# Reshaping a minibinder for RuvC

The target is crossover junction endodeoxyribonuclease RuvC.

Target sequence: MRVIGLDLSLTATGFALIEDDTITVRTITSKPSGDSFADRHSRLHNLVANILCNHLPTGPIDLVVIEQPAFSRTTGHHHDRSGLWWMVVDAIWGWREEITPMAEVSPTTLKKYATGKGNAAKDAVLLAVARRYPHVDIRDNNMADALVLAAMGARHLEHPIDDVPQLNQTAMAAVRWPS

Starting minibinder sequence: SDEERARRIYRRLERLSEESFSEFLSLLKEKAEEFLKEHGDFSSEQRSLFKIYINAINNLNGVRYFLYEVKRYFPRLYRKVLEAAEKILDRVER

Co-folded model of the target and the binder:
Amino acid sequence: MRVIGLDLSLTATGFALIEDDTITVRTITSKPSGDSFADRHSRLHNLVANILCNHLPTGPIDLVVIEQPAFSRTTGHHHDRSGLWWMVVDAIWGWREEITPMAEVSPTTLKKYATGKGNAAKDAVLLAVARRYPHVDIRDNNMADALVLAAMGARHLEHPIDDVPQLNQTAMAAVRWPS
Amino acid sequence: SDEERARRIYRRLERLSEESFSEFLSLLKEKAEEFLKEHGDFSSEQRSLFKIYINAINNLNGVRYFLYEVKRYFPRLYRKVLEAAEKILDRVER
């Protein structure tokens, strides 16, 4: 079983990989290289290249679970975040001979799975995840979010890595899982 | 068709020894740099994108990404790139 959780962000993407019983978490960083249209476009391509080429496994992937883009109140280029999201989704579907199954998860649904509350603060999610997976070296919110996404995917594939309360598990019904 | 070519290329790459695969990566990157030099007509943005794709040629996923993006953003070059990949495979499989 190989399941990936992705919490896409321009600056700090969360990545989690479950390979059978092995869990890997990473934060994938990117810095702005300029503010022109061309500079921002190139940055998106560099980030897609880094995620796909340096972090995705080369073998078959059973499921990729990706968080829906969150609204940002402080960025001047909101379409860049949504653009990155679709570029990654499109590339994952288009670059391999077999189509990789994908599911998208809202921030609210992620929080409900992690904590039982869809409106939990990021620190509450991080704390809950760190307590639940004490053997995983979770250093930031991005890793925590990505691991929740991967854990939800593993549960969908009937190989859960956790024992979350039944209330938390109700979050699974909000996801449109691939056939 | 070009899709059938690409599929055959991926299957051949998966069968290579580590040494032959490493040689393939070096030769493909070198050939891709040659394509870039031959295209003085590329815009500044086209050069920047093609360099990103070249720099990704470091593992199997990098080759997948390179071919995927060349097909989309440099479609007139795609067939030449596939042909180059096949010639390099012919060489490294010996």

Every structure and outcome here is a computational prediction, and none has been tested in the lab.

## Helices 3 and 4 against the target

Is I52M together with Y68H a neutral change for binding? No, it is predicted to be detrimental. Ile52, on binder helix 3, rests against the target's Ser42, His45 and Asn46, and methionine keeps only the latter two. On helix 4, Tyr68 hydrogen-bonds to target Asp90 and lies across Ala91, Gly94 and Trp95, while the smaller histidine just grazes Gly94 and Trp95. Binder Ser48 and Tyr53 also lose hydrogen bonds. Either replacement could be responsible, and the starting design remains the current lead.

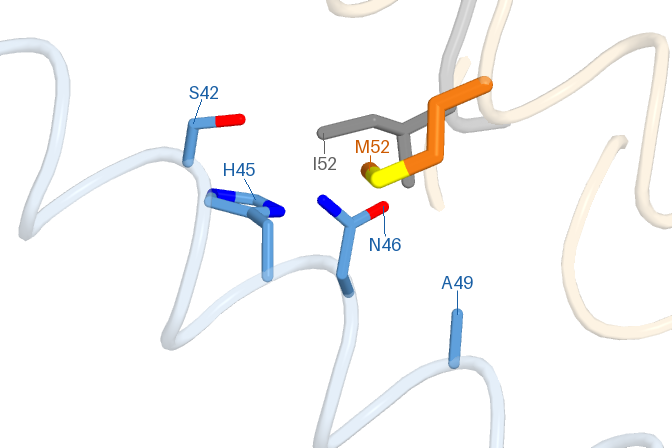
I52M, with the old side chain in gray, the new one in orange, and target Ser42, His45, Asn46 and Ala49 in blue. The close-ups each come from a single predicted structure, whose polar contacts are dashed; the text follows the consensus of the predictions, so the two can differ.

Do N59T and Y65T cost us anything? Yes, predicted binding drops, so neither is kept. Threonine at binder loop position 59 preserves the hydrogen bond to the backbone of target Cys53. On helix 4, Tyr65 covers the target's Ala49, Cys53 and Trp95 and bonds to the His45 backbone. Thr65 touches Cys53 and hydrogen-bonds to Trp95, but is probably too short to fill the ring's place, even with binder Tyr53 and Ala56 picking up contacts nearby.

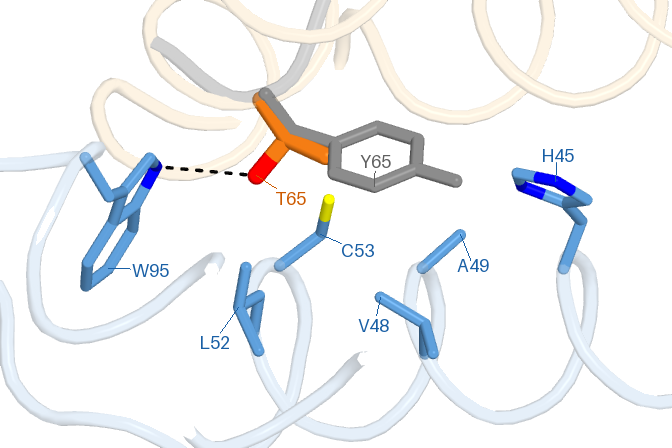
Y65T beside target His45, Ala49, Cys53 and Trp95.

Following L49Y and Y65R, how does the binder compare with the current lead? It is predicted to bind far worse, and both are dropped. Leu49, on helix 3, normally sits against target His41 and His45. The mutant cannot be placed reliably on RuvC, so there are no new contacts to read. One plausible cause is the cost of pressing a charged arginine onto the largely nonpolar patch that Tyr65 covers.

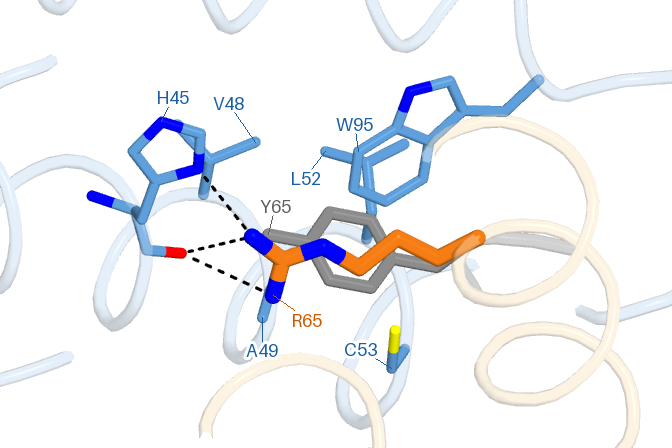
Y65R with target Ala49, Leu52, Cys53 and Trp95.

Suppose R11L and I52S were present. Would this be a poorer binder? Yes, by prediction, so the current lead stands. Leucine on helix 1 cannot make Arg11's salt bridge to target Glu97, and the small, polar serine gives up Ile52's packing. Binder Glu69 gains a hydrogen bond to target His45, but Tyr53 lets go of that histidine. Tyr53 does the same in the mutant carrying I52M, so isoleucine may help position its neighbor.

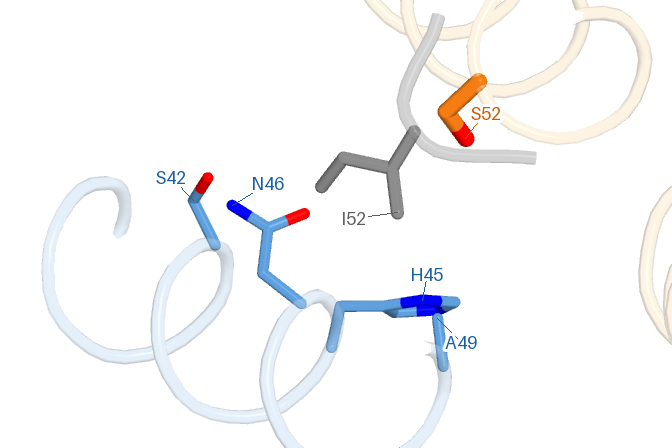
I52S facing target Ser42, His45 and Asn46.

## Around the target's Trp95 and Arg96

Is the R64I mutant worse at binding than the current lead? No, it is predicted to be better. Arg64, on binder helix 4, hydrogen-bonds to the backbone of target Thr58 and leans on Trp95 and Arg96, bringing two positive charges close together. Isoleucine gives up the hydrogen bond but still meets Trp95 with a nonpolar surface. Relief from charge repulsion probably outweighs the lost bond. R64I is carried forward.

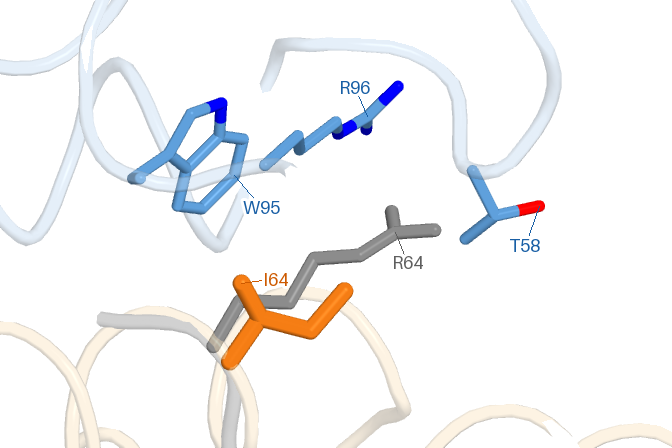
R64I near target Thr58, Trp95 and Arg96.

How would binding shift if the binder took on E45G and Y65M? It would be expected to weaken, and the pair is set aside. Glycine removes Glu45's hydrogen bond to target His41 and may loosen helix 3. Met65 still reaches target Leu52 and Cys53, but loses Ala49 and Trp95. A flexible nonpolar chain may be a poor substitute for a broad ring, though the two effects cannot be separated.

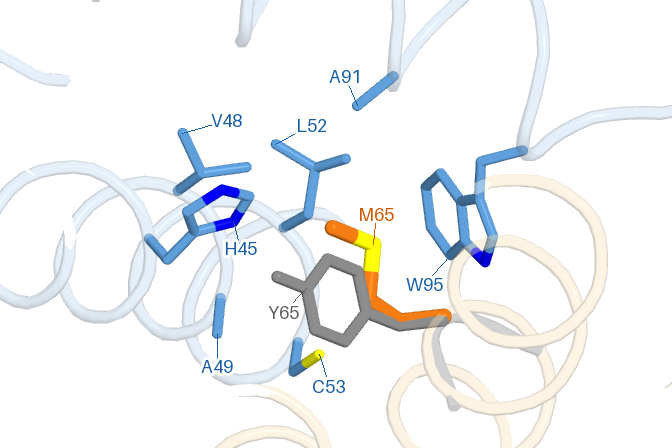
Y65M among target Ala49, Leu52, Cys53 and Trp95.

Are S48R and Y68Q neutral as far as binding goes? No, together they are predicted to help. On helix 3, Arg48 keeps serine's hydrogen bond to target Ser42 and reaches farther, touching Ala38 and forming a salt bridge with Asp39. Gln68 trades tyrosine's bond to target Asp90 for one to the Ala91 backbone, while staying against Trp95. Either the charge pair or the new hydrogen bond could explain the gain. Both replacements join the current lead.

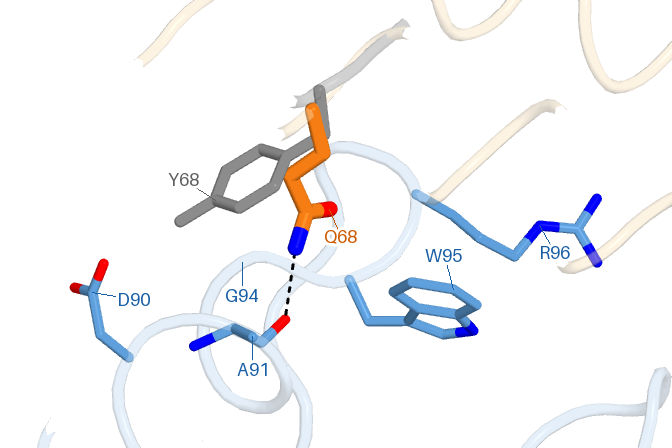
Y68Q alongside target Asp90, Ala91, Gly94 and Trp95.

Does the reversal I64R cost anything? Yes, a great deal of predicted binding, so Ile64 stays. Arginine still touches target Trp95, but again puts its charge beside Arg96. On helix 1, binder Glu3 and Arg7 also lose contacts with target Glu97. This single replacement now gives a consistent answer in both directions, which supports the idea of charge repulsion.

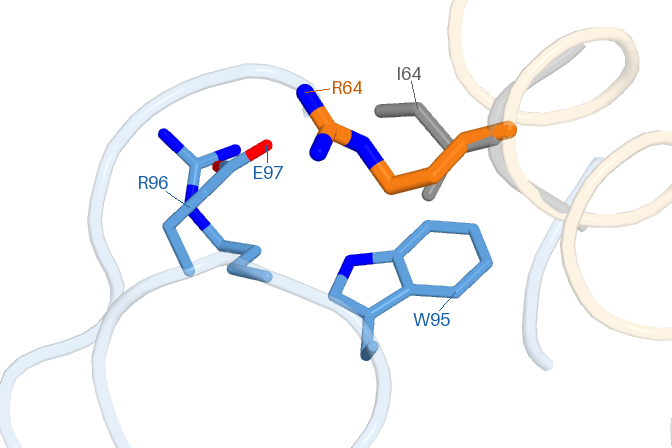
I64R next to target Trp95, Arg96 and Glu97.

## The target's Cys53 patch and its surroundings

With A56L and E69M in place, how does the mutant compare with the current lead? Its computed binding is much worse, and it is discarded. Ala56, on helix 3, only brushes target Cys53, whereas leucine presses against both Ala49 and Cys53. On helix 4, methionine loses Glu69's faint contact with target His45. Meanwhile, binder Arg48 loses its salt bridge, and Tyr53 and Tyr65 each lose a contact with His45. The bulkier leucine may be wedging the surfaces apart, although E69M could contribute.

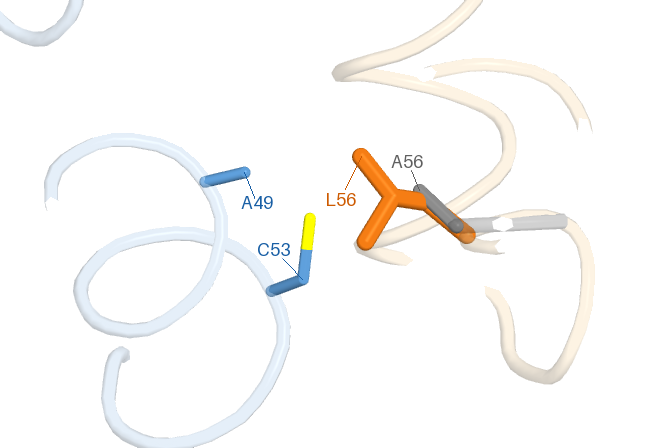
A56L opposite target Ala49 and Cys53.

Suppose the binder carried E3R and Y65F. Would it bind more poorly? No, it is predicted to bind better. On helix 1, Glu3 holds a negative charge near target Glu97, and arginine turns that pairing into a salt bridge. Phe65 lacks the hydroxyl that bonds to the target's His45 backbone, but keeps the ring against Ala49, Leu52, Cys53 and Trp95 and adds Val48. Both changes make chemical sense, so neither gets sole credit. Both enter the current lead.

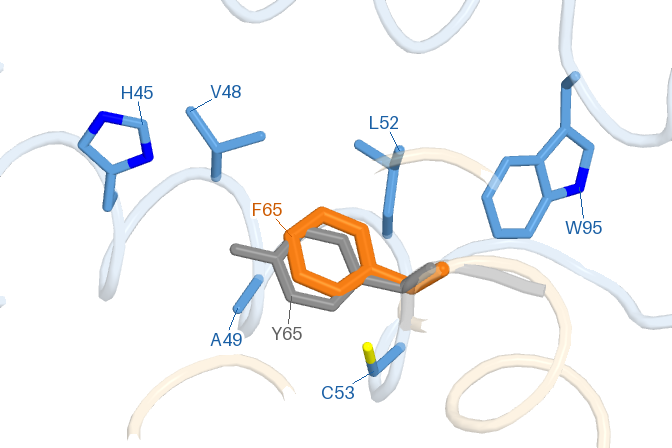
Y65F with target Val48, Ala49, Leu52, Cys53 and Trp95.

## The edges of the interface

Is the S44G mutant a worse binder than the current lead? No, it is predicted to be about equivalent. Neither serine nor glycine at this helix 3 position makes a lasting contact with RuvC, so there seems little to gain or lose. Ser44 stays.

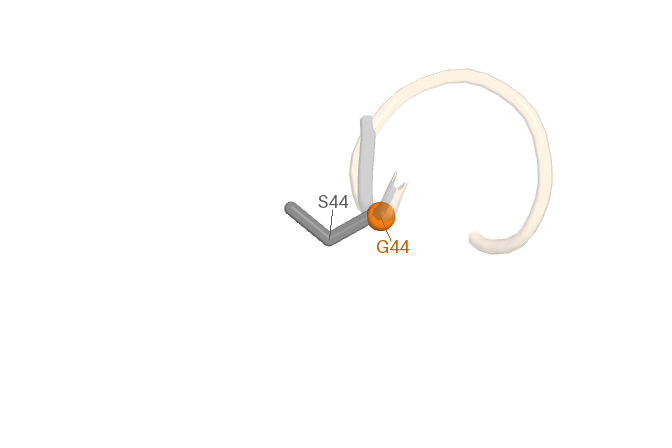
S44G, with no target residue close enough to draw.

Which way would binding move with L49Y alone? It would likely weaken, according to the prediction. Binder Leu49 touches target His45, while tyrosine also contacts His41 and Ser42 and hydrogen-bonds to His41. These added contacts do not explain the decline, and they show that touching more of the target need not improve a design. Leu49 is retained.

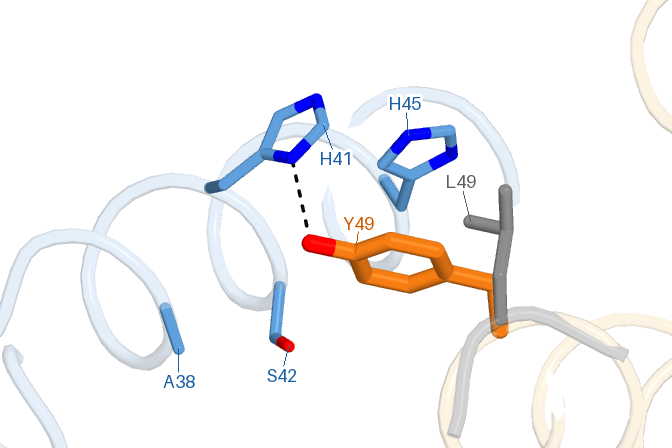
L49Y beside target Ala38, His41, Ser42 and His45.

Is R7K plus D90E a neutral change? Yes, predicted binding is about the same. On helix 1, lysine stays against target Glu97 and exchanges Arg7's hydrogen bond to that residue's backbone for a salt bridge with Glu98, plausibly an even trade. The binder's own position 90, on helix 5, has no stable target contact either way. Neither replacement is adopted.

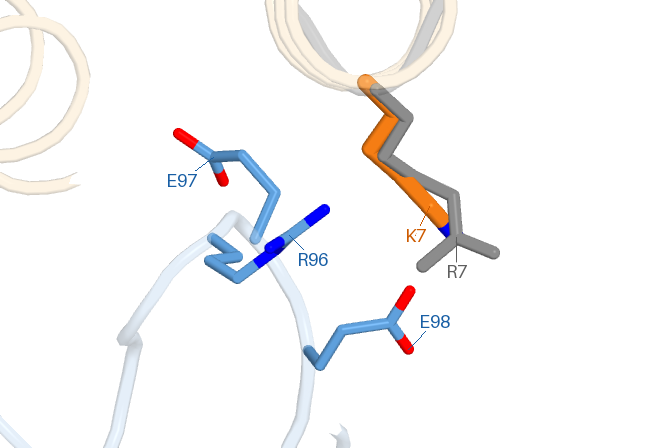
R7K near target Arg96, Glu97 and Glu98.

Do we pay anything for D41E? No, modelled binding holds. This binder loop residue keeps its negative charge and does not engage RuvC in either form. Binder Arg7 loses its hydrogen bond to the target's Glu97 backbone, again suggesting that this bond is dispensable. The current lead is unchanged.

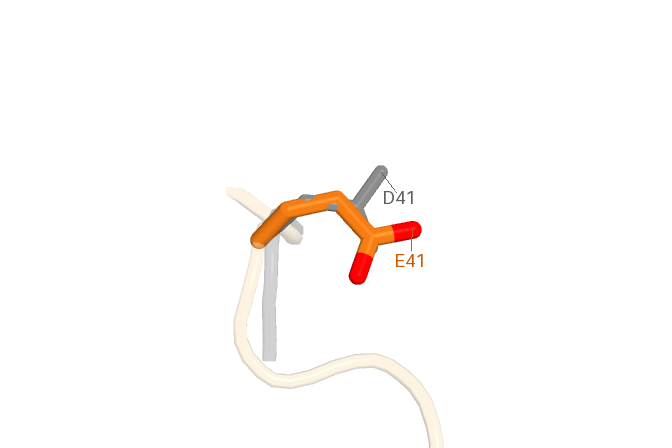
D41E, with no target residue near enough to show.

## Helices 1 and 4 along the target's loops

After I64Y and Q68Y, how does the binder compare with the current lead? It is predicted to bind far worse, and neither is kept. Tyr64 touches target Trp95 and Arg96, just as isoleucine does. Tyr68 swaps glutamine's bond to the target's Ala91 backbone for bonds to Asp90 and broader packing. Elsewhere, binder Glu14 loses its salt bridge to target Arg96, and Phe65 slips off target Leu52. Two large rings a helical turn apart may crowd their neighbors.

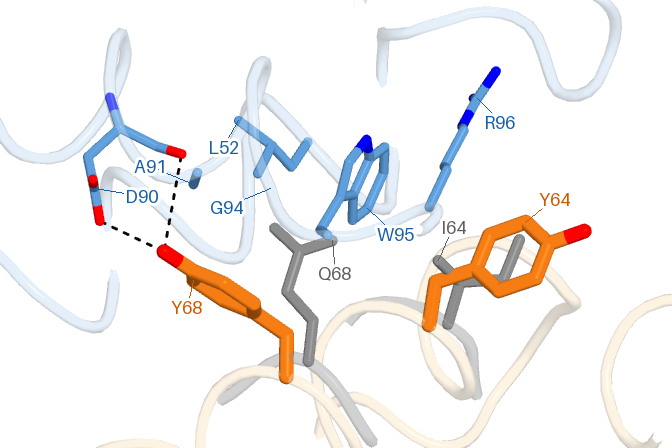
Q68Y and I64Y with target Asp90, Ala91, Trp95 and Arg96.

If A6V were present, would the binder be poorer for it? No, it is expected to bind about as well as before. Ala6, on helix 1, skims target Glu97, and valine makes fuller contact. Extra nonpolar surface against a charged residue probably offers little, and Ala6 stays.

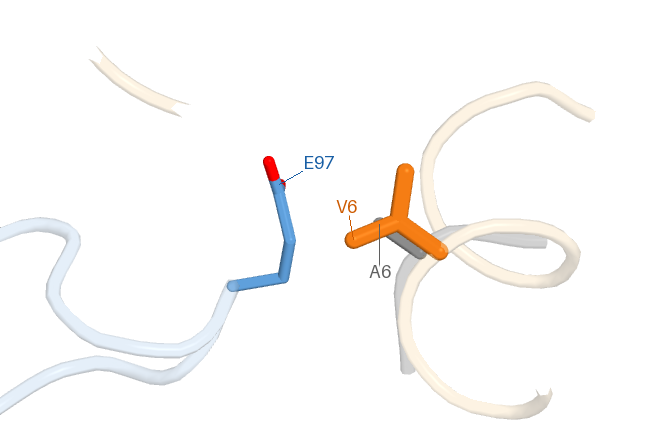
A6V next to target Glu97.

Is a mutant with N61I and R72S worse at binding than the current lead? Yes, far worse by prediction, so it is rejected. On helix 4, Asn61 hydrogen-bonds to the backbone of target Leu52 and Leu56 and nestles against Cys53 and Trp95, while Arg72 forms a salt bridge with target Asp90. The mutant has no dependable modelled position on RuvC. Isoleucine's side chain cannot hydrogen-bond and serine has no charge, so losing either anchor could be the cause.

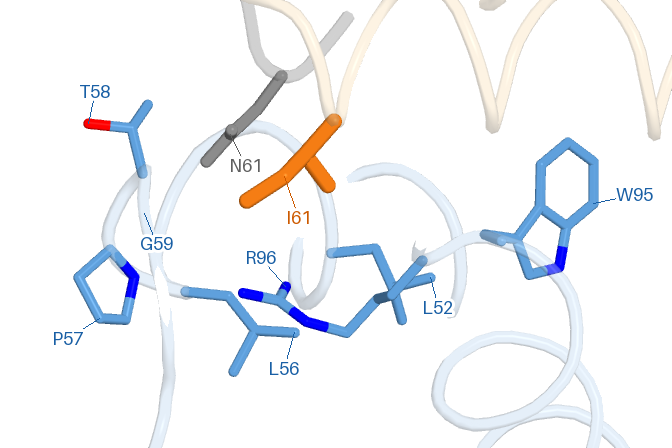
N61I among target Leu52, Leu56, Pro57 and Trp95.

## The whole interface

The best design combines E3R, S48R, R64I, Y65F and Y68Q. It has a confidently modelled interface and is predicted to bind far better than the starting design.

Final sequence: SDRERARRIYRRLERLSEESFSEFLSLLKEKAEEFLKEHGDFSSEQRRLFKIYINAINNLNGVIFFLQEVKRYFPRLYRKVLEAAEKILDRVER

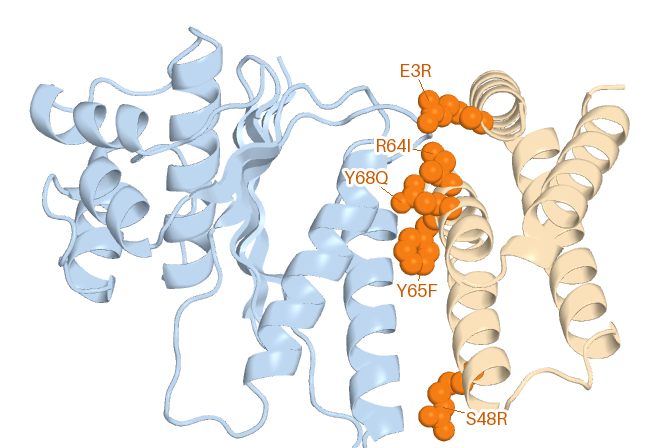
The final complex, with RuvC in pale blue, the binder in pale orange, and side chains that differ from the start as orange spheres.

The predictions favor a nonpolar center on binder helix 4, with Phe65 spread over the target's Val48, Ala49, Leu52, Cys53 and Trp95, and a compact, uncharged Ile64 against Trp95 and Arg96. Position 64 has the clearest evidence, because isoleucine and arginine are compared there in isolation. Every mutant lacking a ring at 65 fares worse, though each carries a second replacement.

Around that center, the favored polar side chains have specific partners. Binder Asn59, Asn61 and Gln68 bond to the target's backbone, while Arg3, Glu14 and Arg72 pair with target Glu97, Arg96 and Asp90, respectively. On helix 3, the predictions favor keeping aliphatic Leu49 and Ile52 against target His45, with Tyr53 hydrogen-bonded to it. Binder Arg48 is a less certain contributor, since its salt bridge is not among the final design's steady contacts.

Above all, the predictions argue against arginine at binder position 64, beside target Arg96. They also disfavor tyrosine at 49 and, more tentatively because the replacements come in pairs, extra bulk at 56, tyrosines at both 64 and 68, and the loss of the polar anchors at 61 and 72.